Minibinder variants against a DjlA N-terminal domain-containing protein

The binder covers a surface with two parts. One is the target's N-terminal segment, rich in hydrophobic side chains. The other comes from helices and a loop further along the chain, where tyrosines and a leucine lie among arginines and aspartates. The target is a co-chaperone DjlA N-terminal domain-containing protein from Rhodospirillaceae, and the sequence used may be one domain of it.

Target sequence: MFDKLRSLLSTDEAGQRATTPQTLQRALAFLLVETGYADGVFDADERARARSLLAGRFGLDDAVAEALIDEGVAMHQEAVDWYGSSRALKDGFDYDERIEVIEMLWEVAYVDGVLDHLEANLMRRVAGLLYVDDVDSGAARKRVLAKLGRE

Starting design, a helical minibinder of 94 residues: SEEERERRIQAEIRAGIKAHYEFIEREIDKMAALLKIGTPASYQAVIDILRFLISQTEKWAAIAEKHNLWYLYGENMHIAKDMKELVREVKAKL

A model of the two together, with the target as the first chain:
Amino acid sequence: MFDKLRSLLSTDEAGQRATTPQTLQRALAFLLVETGYADGVFDADERARARSLLAGRFGLDDAVAEALIDEGVAMHQEAVDWYGSSRALKDGFDYDERIEVIEMLWEVAYVDGVLDHLEANLMRRVAGLLYVDDVDSGAARKRVLAKLGRE
Amino acid sequence: SEEERERRIQAEIRAGIKAHYEFIEREIDKMAALLKIGTPASYQAVIDILRFLISQTEKWAAIAEKHNLWYLYGENMHIAKDMKELVREVKAKL
């Protein structure tokens, strides 16, 4: 469509950040943390779920996953926006992998129970930022609810 | 019904966003030509065009969000972010 605004308007080339495993790990950790902060508090249950999902996705030991979560919390405290991390995941994960990310985010969001409408809209916003179709995002949410026994 | 009315509104929003993207395509060509001129005035013209496009793109993102078109919301927010990055790059040439 706009191919990075047509290769920077054809006069200069902006460096594209290379996608590395650490870039994806940091991006996912940040989005998990932001999802946990959706109600204003990133509590111990949300943190534990986010750490477990992150460690499982990348095969990390607990200390590495914990450090990534700490980085995500620091980014939240510095008010880092979501667009860089969502772009990194869009560029580094295929469509099915991005759906898996959406499921992880829903798992963190639902760890303590039912989402209010503001939290649910935040999750839908993130799915859009990851270029996941609204139908597939809705299906992912339903799969998570079924998995958690909260249909 | 309210469902039919919402579907019609969403169709109008999709058409409006499509027209917005076609406008961006034309403005990209204009901005590329201005950058080739390479004067301070031509760089400022690119920045002015980008600022207008950013404002319109963010308005479409808000409209898409209001009407539960989350994919289009995400597209327009990323487009706006790319344009903001480009404003910074062009400003550095001044």

All structures here are predicted, and each outcome comes from scoring a modelled interface, so nothing is measured.

At the start, the binder's first helix lays Y21, I24, I28, M31 and L35 along the target's N-terminal segment. Its third helix spans both parts of the surface, from W70 beside target R124 and R125 to L86 beside target L5 and L9. Each variant is made from, and compared with, the best design so far, called the incumbent.

Variant 1 changes I to V at position 79, and predicted binding is about the same. This third-helix residue rests against target F2 as either isoleucine or valine, so the extra methyl group seems dispensable here. The starting design stays the incumbent.

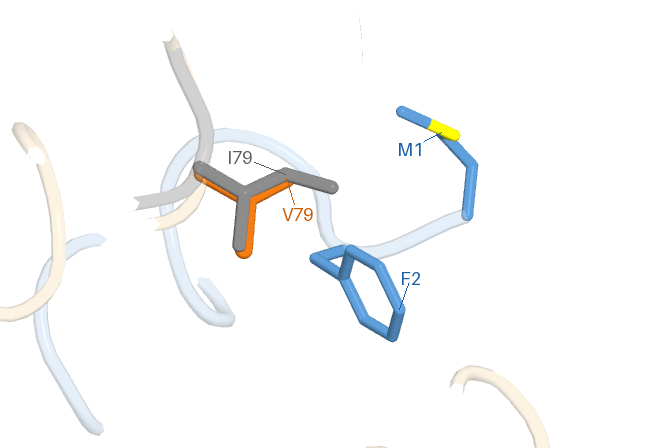
I to V at binder position 79 beside target M1 and F2, with the old side chain gray, the new one orange and target residues blue. In every panel, a dashed line is a polar contact in that particular model; the text follows the consensus of the predictions, so the two can differ.

Variant 2, E to F at position 25, is predicted to impair binding. The glutamate, in the first helix, touches target F2 and forms a salt bridge with target R6. Phenylalanine cannot keep that charge pair, which may explain the loss, though the variant's position on the target is too uncertain to show new contacts.

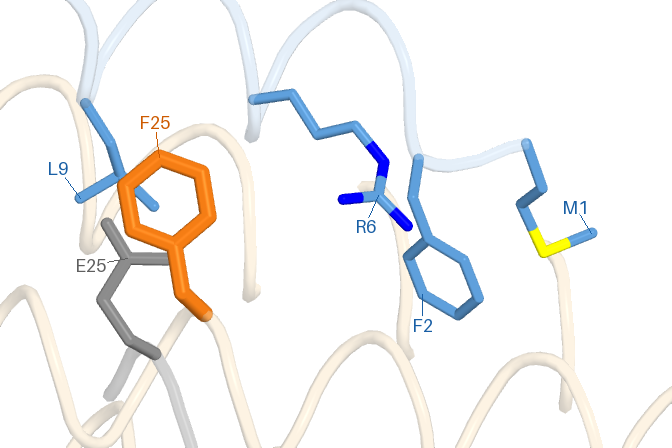
E to F at binder position 25, with target M1, F2, R6 and L9.

Variant 3 combines L to A at position 69 with H to F at position 78 and is a poorer predicted binder. Binder L69, in a loop, only grazes target D134. Binder H78, in the third helix, sits among target Y83, R87, L129 and Y131, with hydrogen bonds to target S86 and the backbone of L129. The variant has no reliable placement. The histidine's richer contacts make it the likelier source of the loss, but this pair cannot separate the mutations.

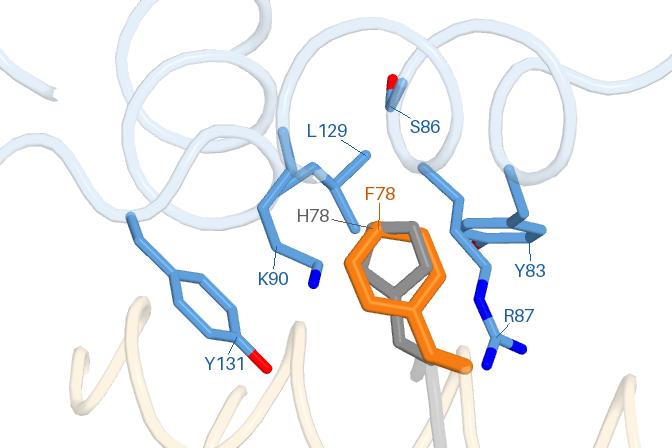
H to F at binder position 78, among target Y83, S86, R87, L129 and Y131.

Variant 4, with H to F at position 78 and L to Q at position 94, is inferior by the score. L94 ends the binder chain and makes no steady contact with the target. The complex is again uncertain, and suspicion falls on the mutation shared with the previous variant.

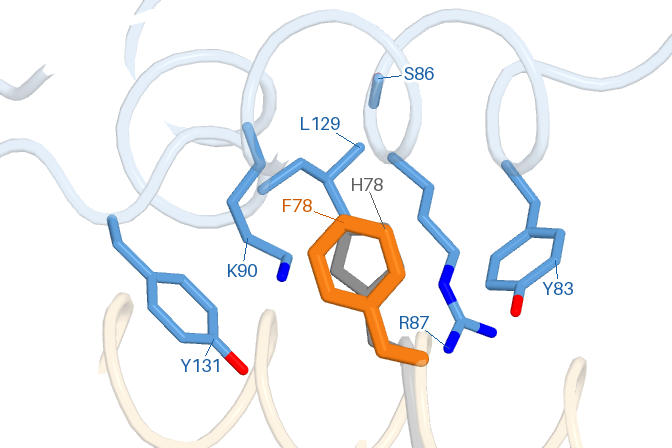
H to F at binder position 78, with target Y83, S86, R87, K90, L129 and Y131.

Variant 5 carries H to F at position 78 alone and is expected to be a weaker binder. This mutation is thus enough to leave the binder without a dependable placement. Phenylalanine brings a larger rigid ring and gives up the histidine's hydrogen bonds, so it plausibly fits the site too poorly to make up for them.

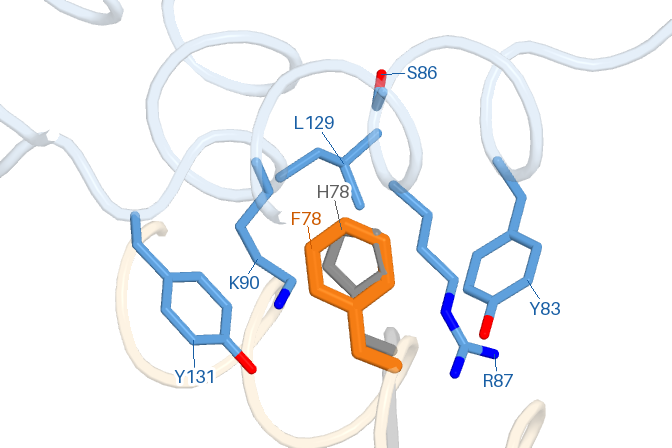
H to F at binder position 78, near target Y83, S86, R87, L129 and Y131.

Variant 6 pairs L to K at position 69 with L to D at position 86 and is about level by the score. The lysine brushes target D134, as the leucine did. Binder L86 lay against target L5 and L9, whereas the aspartate meets target F2 and the binder shifts. Binder Y21 moves from target M1 and F2 to L9, and binder I24 from target F2 to L5 and L9. This rearrangement may offset the lost leucine packing. Neither mutation is kept.

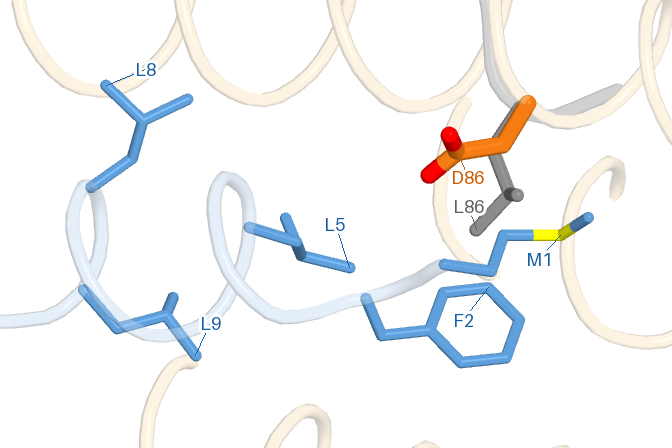
L to D at binder position 86, with target M1, F2, L5, L8 and L9.

In variant 7, H to Q at position 78 and K to N at position 93 are together predicted to impair binding. Binder K93 has no steady partner in the incumbent, so the histidine is the more likely loss. Glutamine can form hydrogen bonds, but its polar amide may pack less well between the target's tyrosines and leucine. The modelled complex is too uncertain to check this.

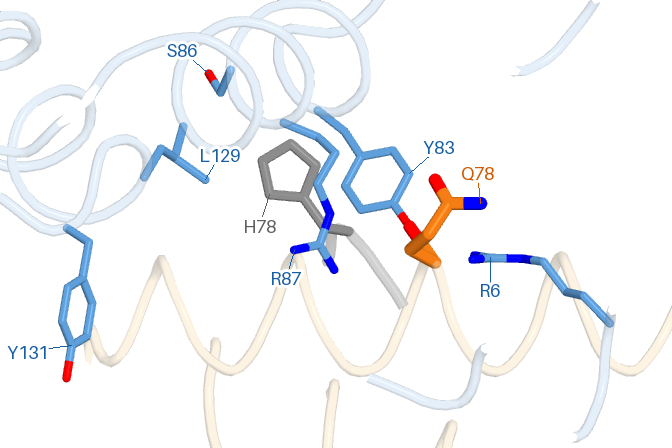
H to Q at binder position 78, with target R6, Y83, S86, R87, L129 and Y131.

Variant 8 makes E to D at position 25 and E to R at position 75, and is a poorer predicted binder. Aspartate keeps the charge that pairs with target R6 but has less reach. At position 75, a glutamate lying against target Y131 becomes a positive residue facing an arginine-rich surface. Either could hurt, and no trustworthy arrangement emerges to tell them apart.

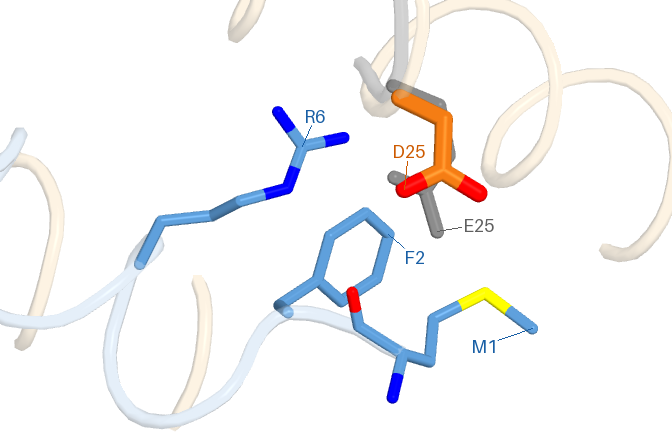
E to D at binder position 25, beside target M1, F2 and R6.

Variant 9, H to S at position 78, is inferior by the score. Its placement on the target is unresolved. Serine is probably too small to fill the space that histidine occupies among target Y83, R87, L129 and Y131, and offering a hydroxyl for hydrogen bonding does not appear to be enough.

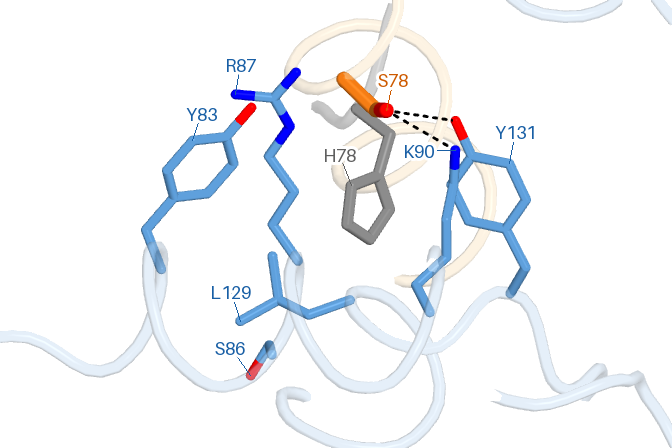
H to S at binder position 78, among target Y83, S86, R87, L129 and Y131.

With I to V at position 24 and D to P at position 82, variant 10 is expected to be a weaker binder. Binder I24 touches target F2, while binder D82 touches target L5 and pairs with target R87. Proline removes that charge and tends to disrupt a helix, making it the stronger suspect. However, the shorter valine may contribute too, and the new contacts cannot be read reliably.

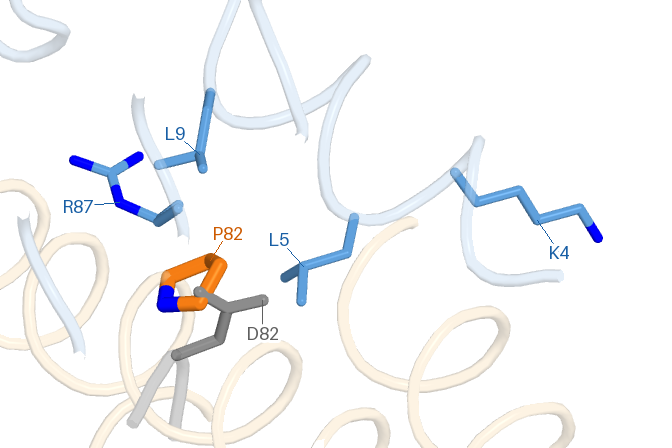
D to P at binder position 82, with target K4, L5, L9 and R87.

Variant 11, L to F at position 69, is predicted to impair binding. The loop leucine hardly reaches target D134, and the phenylalanine variant finds no convincing placement. The contacts do not explain this result, especially as lysine was tolerated here in variant 6.

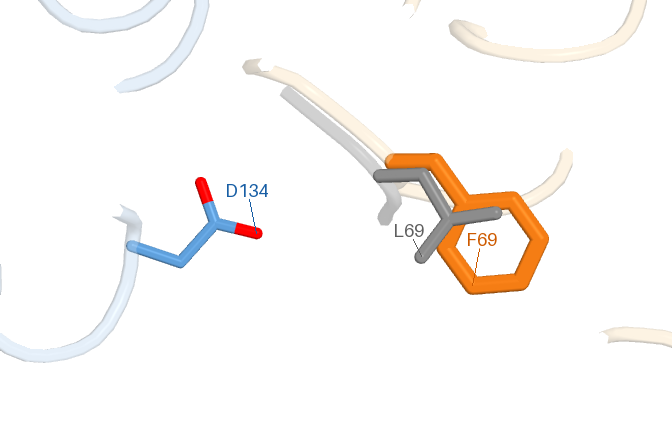
L to F at binder position 69, beside target D134.

Variant 12 changes E to Y at position 65 and is a poorer predicted binder. The glutamate reaches from the second helix to form a salt bridge with target R125. Losing that charge, adding a bulky ring, or both could be responsible, as the new complex is poorly defined. The starting design is still the incumbent.

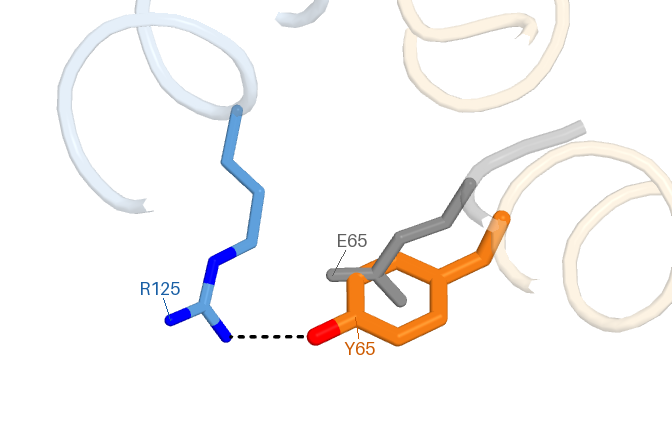
E to Y at binder position 65, beside target R125.

Variant 13, E to M at position 89, is predicted to improve binding. The glutamate, late in the third helix, only skims target L8, whereas methionine packs against target L9. A flexible nonpolar side chain probably suits these leucines better than a carboxylate does. The first helix also adjusts: binder I28 gains target M1, binder D29 forms a salt bridge with target K4, and binder M31 trades target L9 for L5. Binder Y21 and E25 lose contact with target F2. This variant becomes the incumbent, and M89 is carried forward.

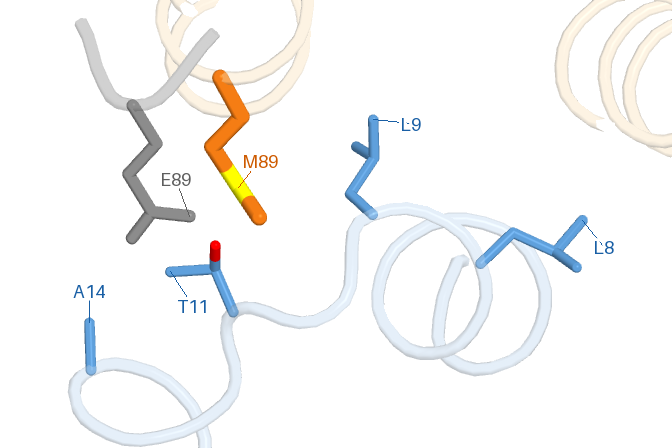
E to M at binder position 89, with target L8, L9, T11 and A14.

Variant 14 brings I to M at position 28 and L to R at position 69, leaving predicted binding essentially unchanged. Methionine covers target M1, F2 and L5 just as isoleucine does, suggesting that either nonpolar shape serves. The arginine stays at the fringe, scarcely meeting target D134. Neither mutation is carried forward.

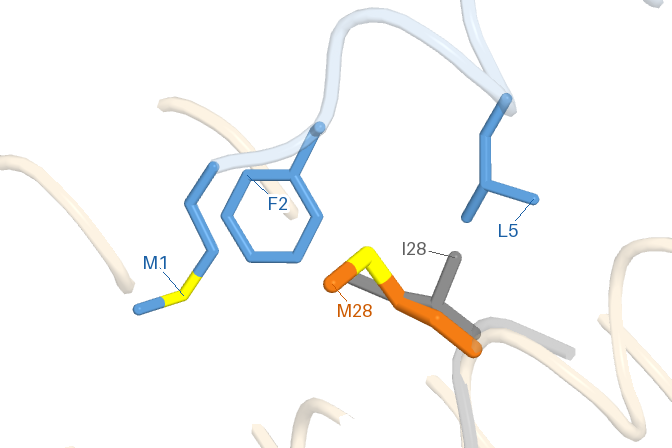
I to M at binder position 28, with target M1, F2 and L5.

Variant 15 joins I to V at position 79 with K to H at position 81 and is superior by the score. At position 79, the isoleucine touches target M1 and F2, and valine keeps only F2. At position 81, histidine retains the lysine's packing against target Y83 but loses its salt bridge to target D81. These contacts offer no clear reason for a gain. Valine alone was neutral in variant 1, but that design lacked M89, so the credit cannot safely go to histidine. Both mutations enter the new incumbent.

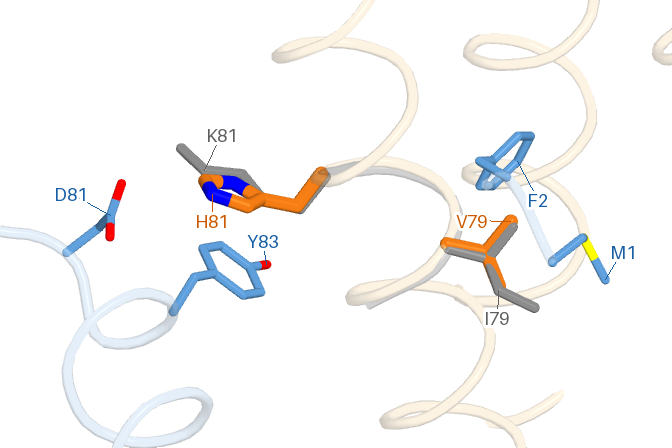
I to V at binder position 79 and K to H at position 81, with target M1, F2, D81 and Y83.

Variant 16, with Y to N at position 73 and H to M at position 78, is expected to be a stronger binder. At position 73, the tyrosine's packing against target R125 gives way to a hydrogen bond from asparagine. The incumbent's H78 lies against target R87, L129 and Y131 and hydrogen bonds to R87 and the L129 backbone. Methionine gives up those bonds, keeps the packing and extends it to target Y83 and S86.

Elsewhere, binder Y71 leaves target Y131 for A127, G128 and D133, binder W70 stops packing against target D134, and binder E65 loses its salt bridge to target R125. Methionine may mould itself to the site in a way that rigid phenylalanine, polar glutamine and small serine cannot. Those were tried on the starting design, though, and methionine arrives with N73, so the gain belongs to the pair. Both are kept.

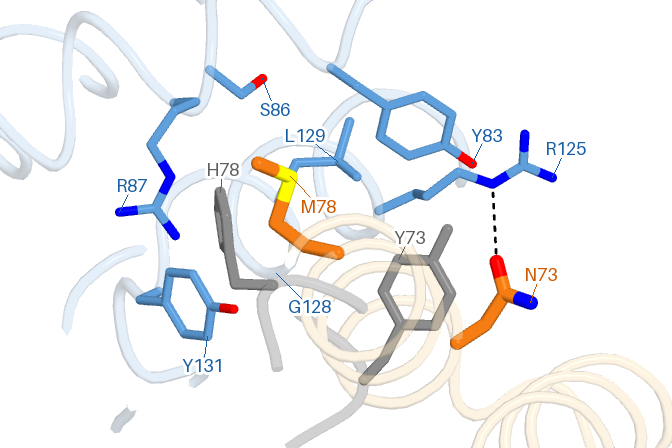
H to M at binder position 78 and Y to N at position 73, with target Y83, S86, R87, R125, L129 and Y131.

Variant 16 is the best of the series and a far better predicted binder than the start. It carries N73, M78, V79, H81 and M89, all in the third helix, and its interface is modelled with confidence.

Final design: SEEERERRIQAEIRAGIKAHYEFIEREIDKMAALLKIGTPASYQAVIDILRFLISQTEKWAAIAEKHNLWYLNGENMMVAHDMKELVRMVKAKL

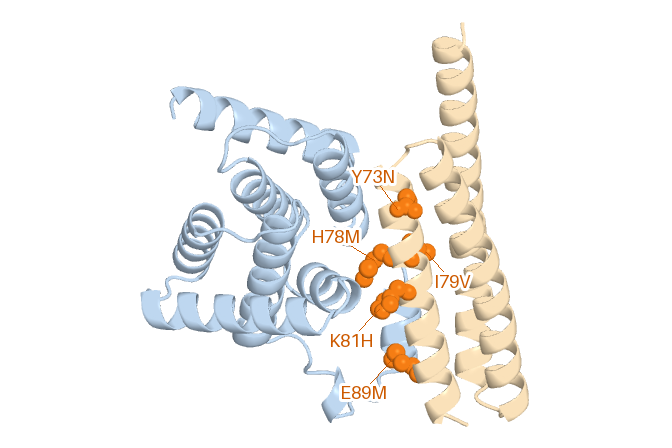
The final complex, with the target pale blue, the binder pale orange and side chains that differ from the start as orange spheres.

The predictions favor nonpolar cover for the target's N-terminal segment. Binder I24, I28, V79, M83 and L86 gather around target F2, while binder L35, M89 and V90 meet target L9. Methionine over glutamate at position 89 is the one gain traced to a single mutation. Conservative nonpolar swaps at positions 28 and 79 appear tolerated.

On the other part of the surface, the favored design sets aromatic W70 and Y71 against the target stretch from N121 to D134, and H81 against target Y83. Position 78 seems to need a side chain that fits closely among target Y83, S86, R87, L129 and Y131. Histidine serves, and methionine ranks higher when accompanied by an asparagine at position 73 that hydrogen bonds to target R125. Acidic binder residues complement the target's basic ones, with D29 meeting target K4 and D82 meeting target R6 and R87.

On the starting design, the predictions disfavor phenylalanine or serine at position 78, phenylalanine at 25 or 69, and tyrosine at 65. They also argue against glutamine at 78, proline at 82, and aspartate at 25 with arginine at 75, although that evidence comes only from paired mutations.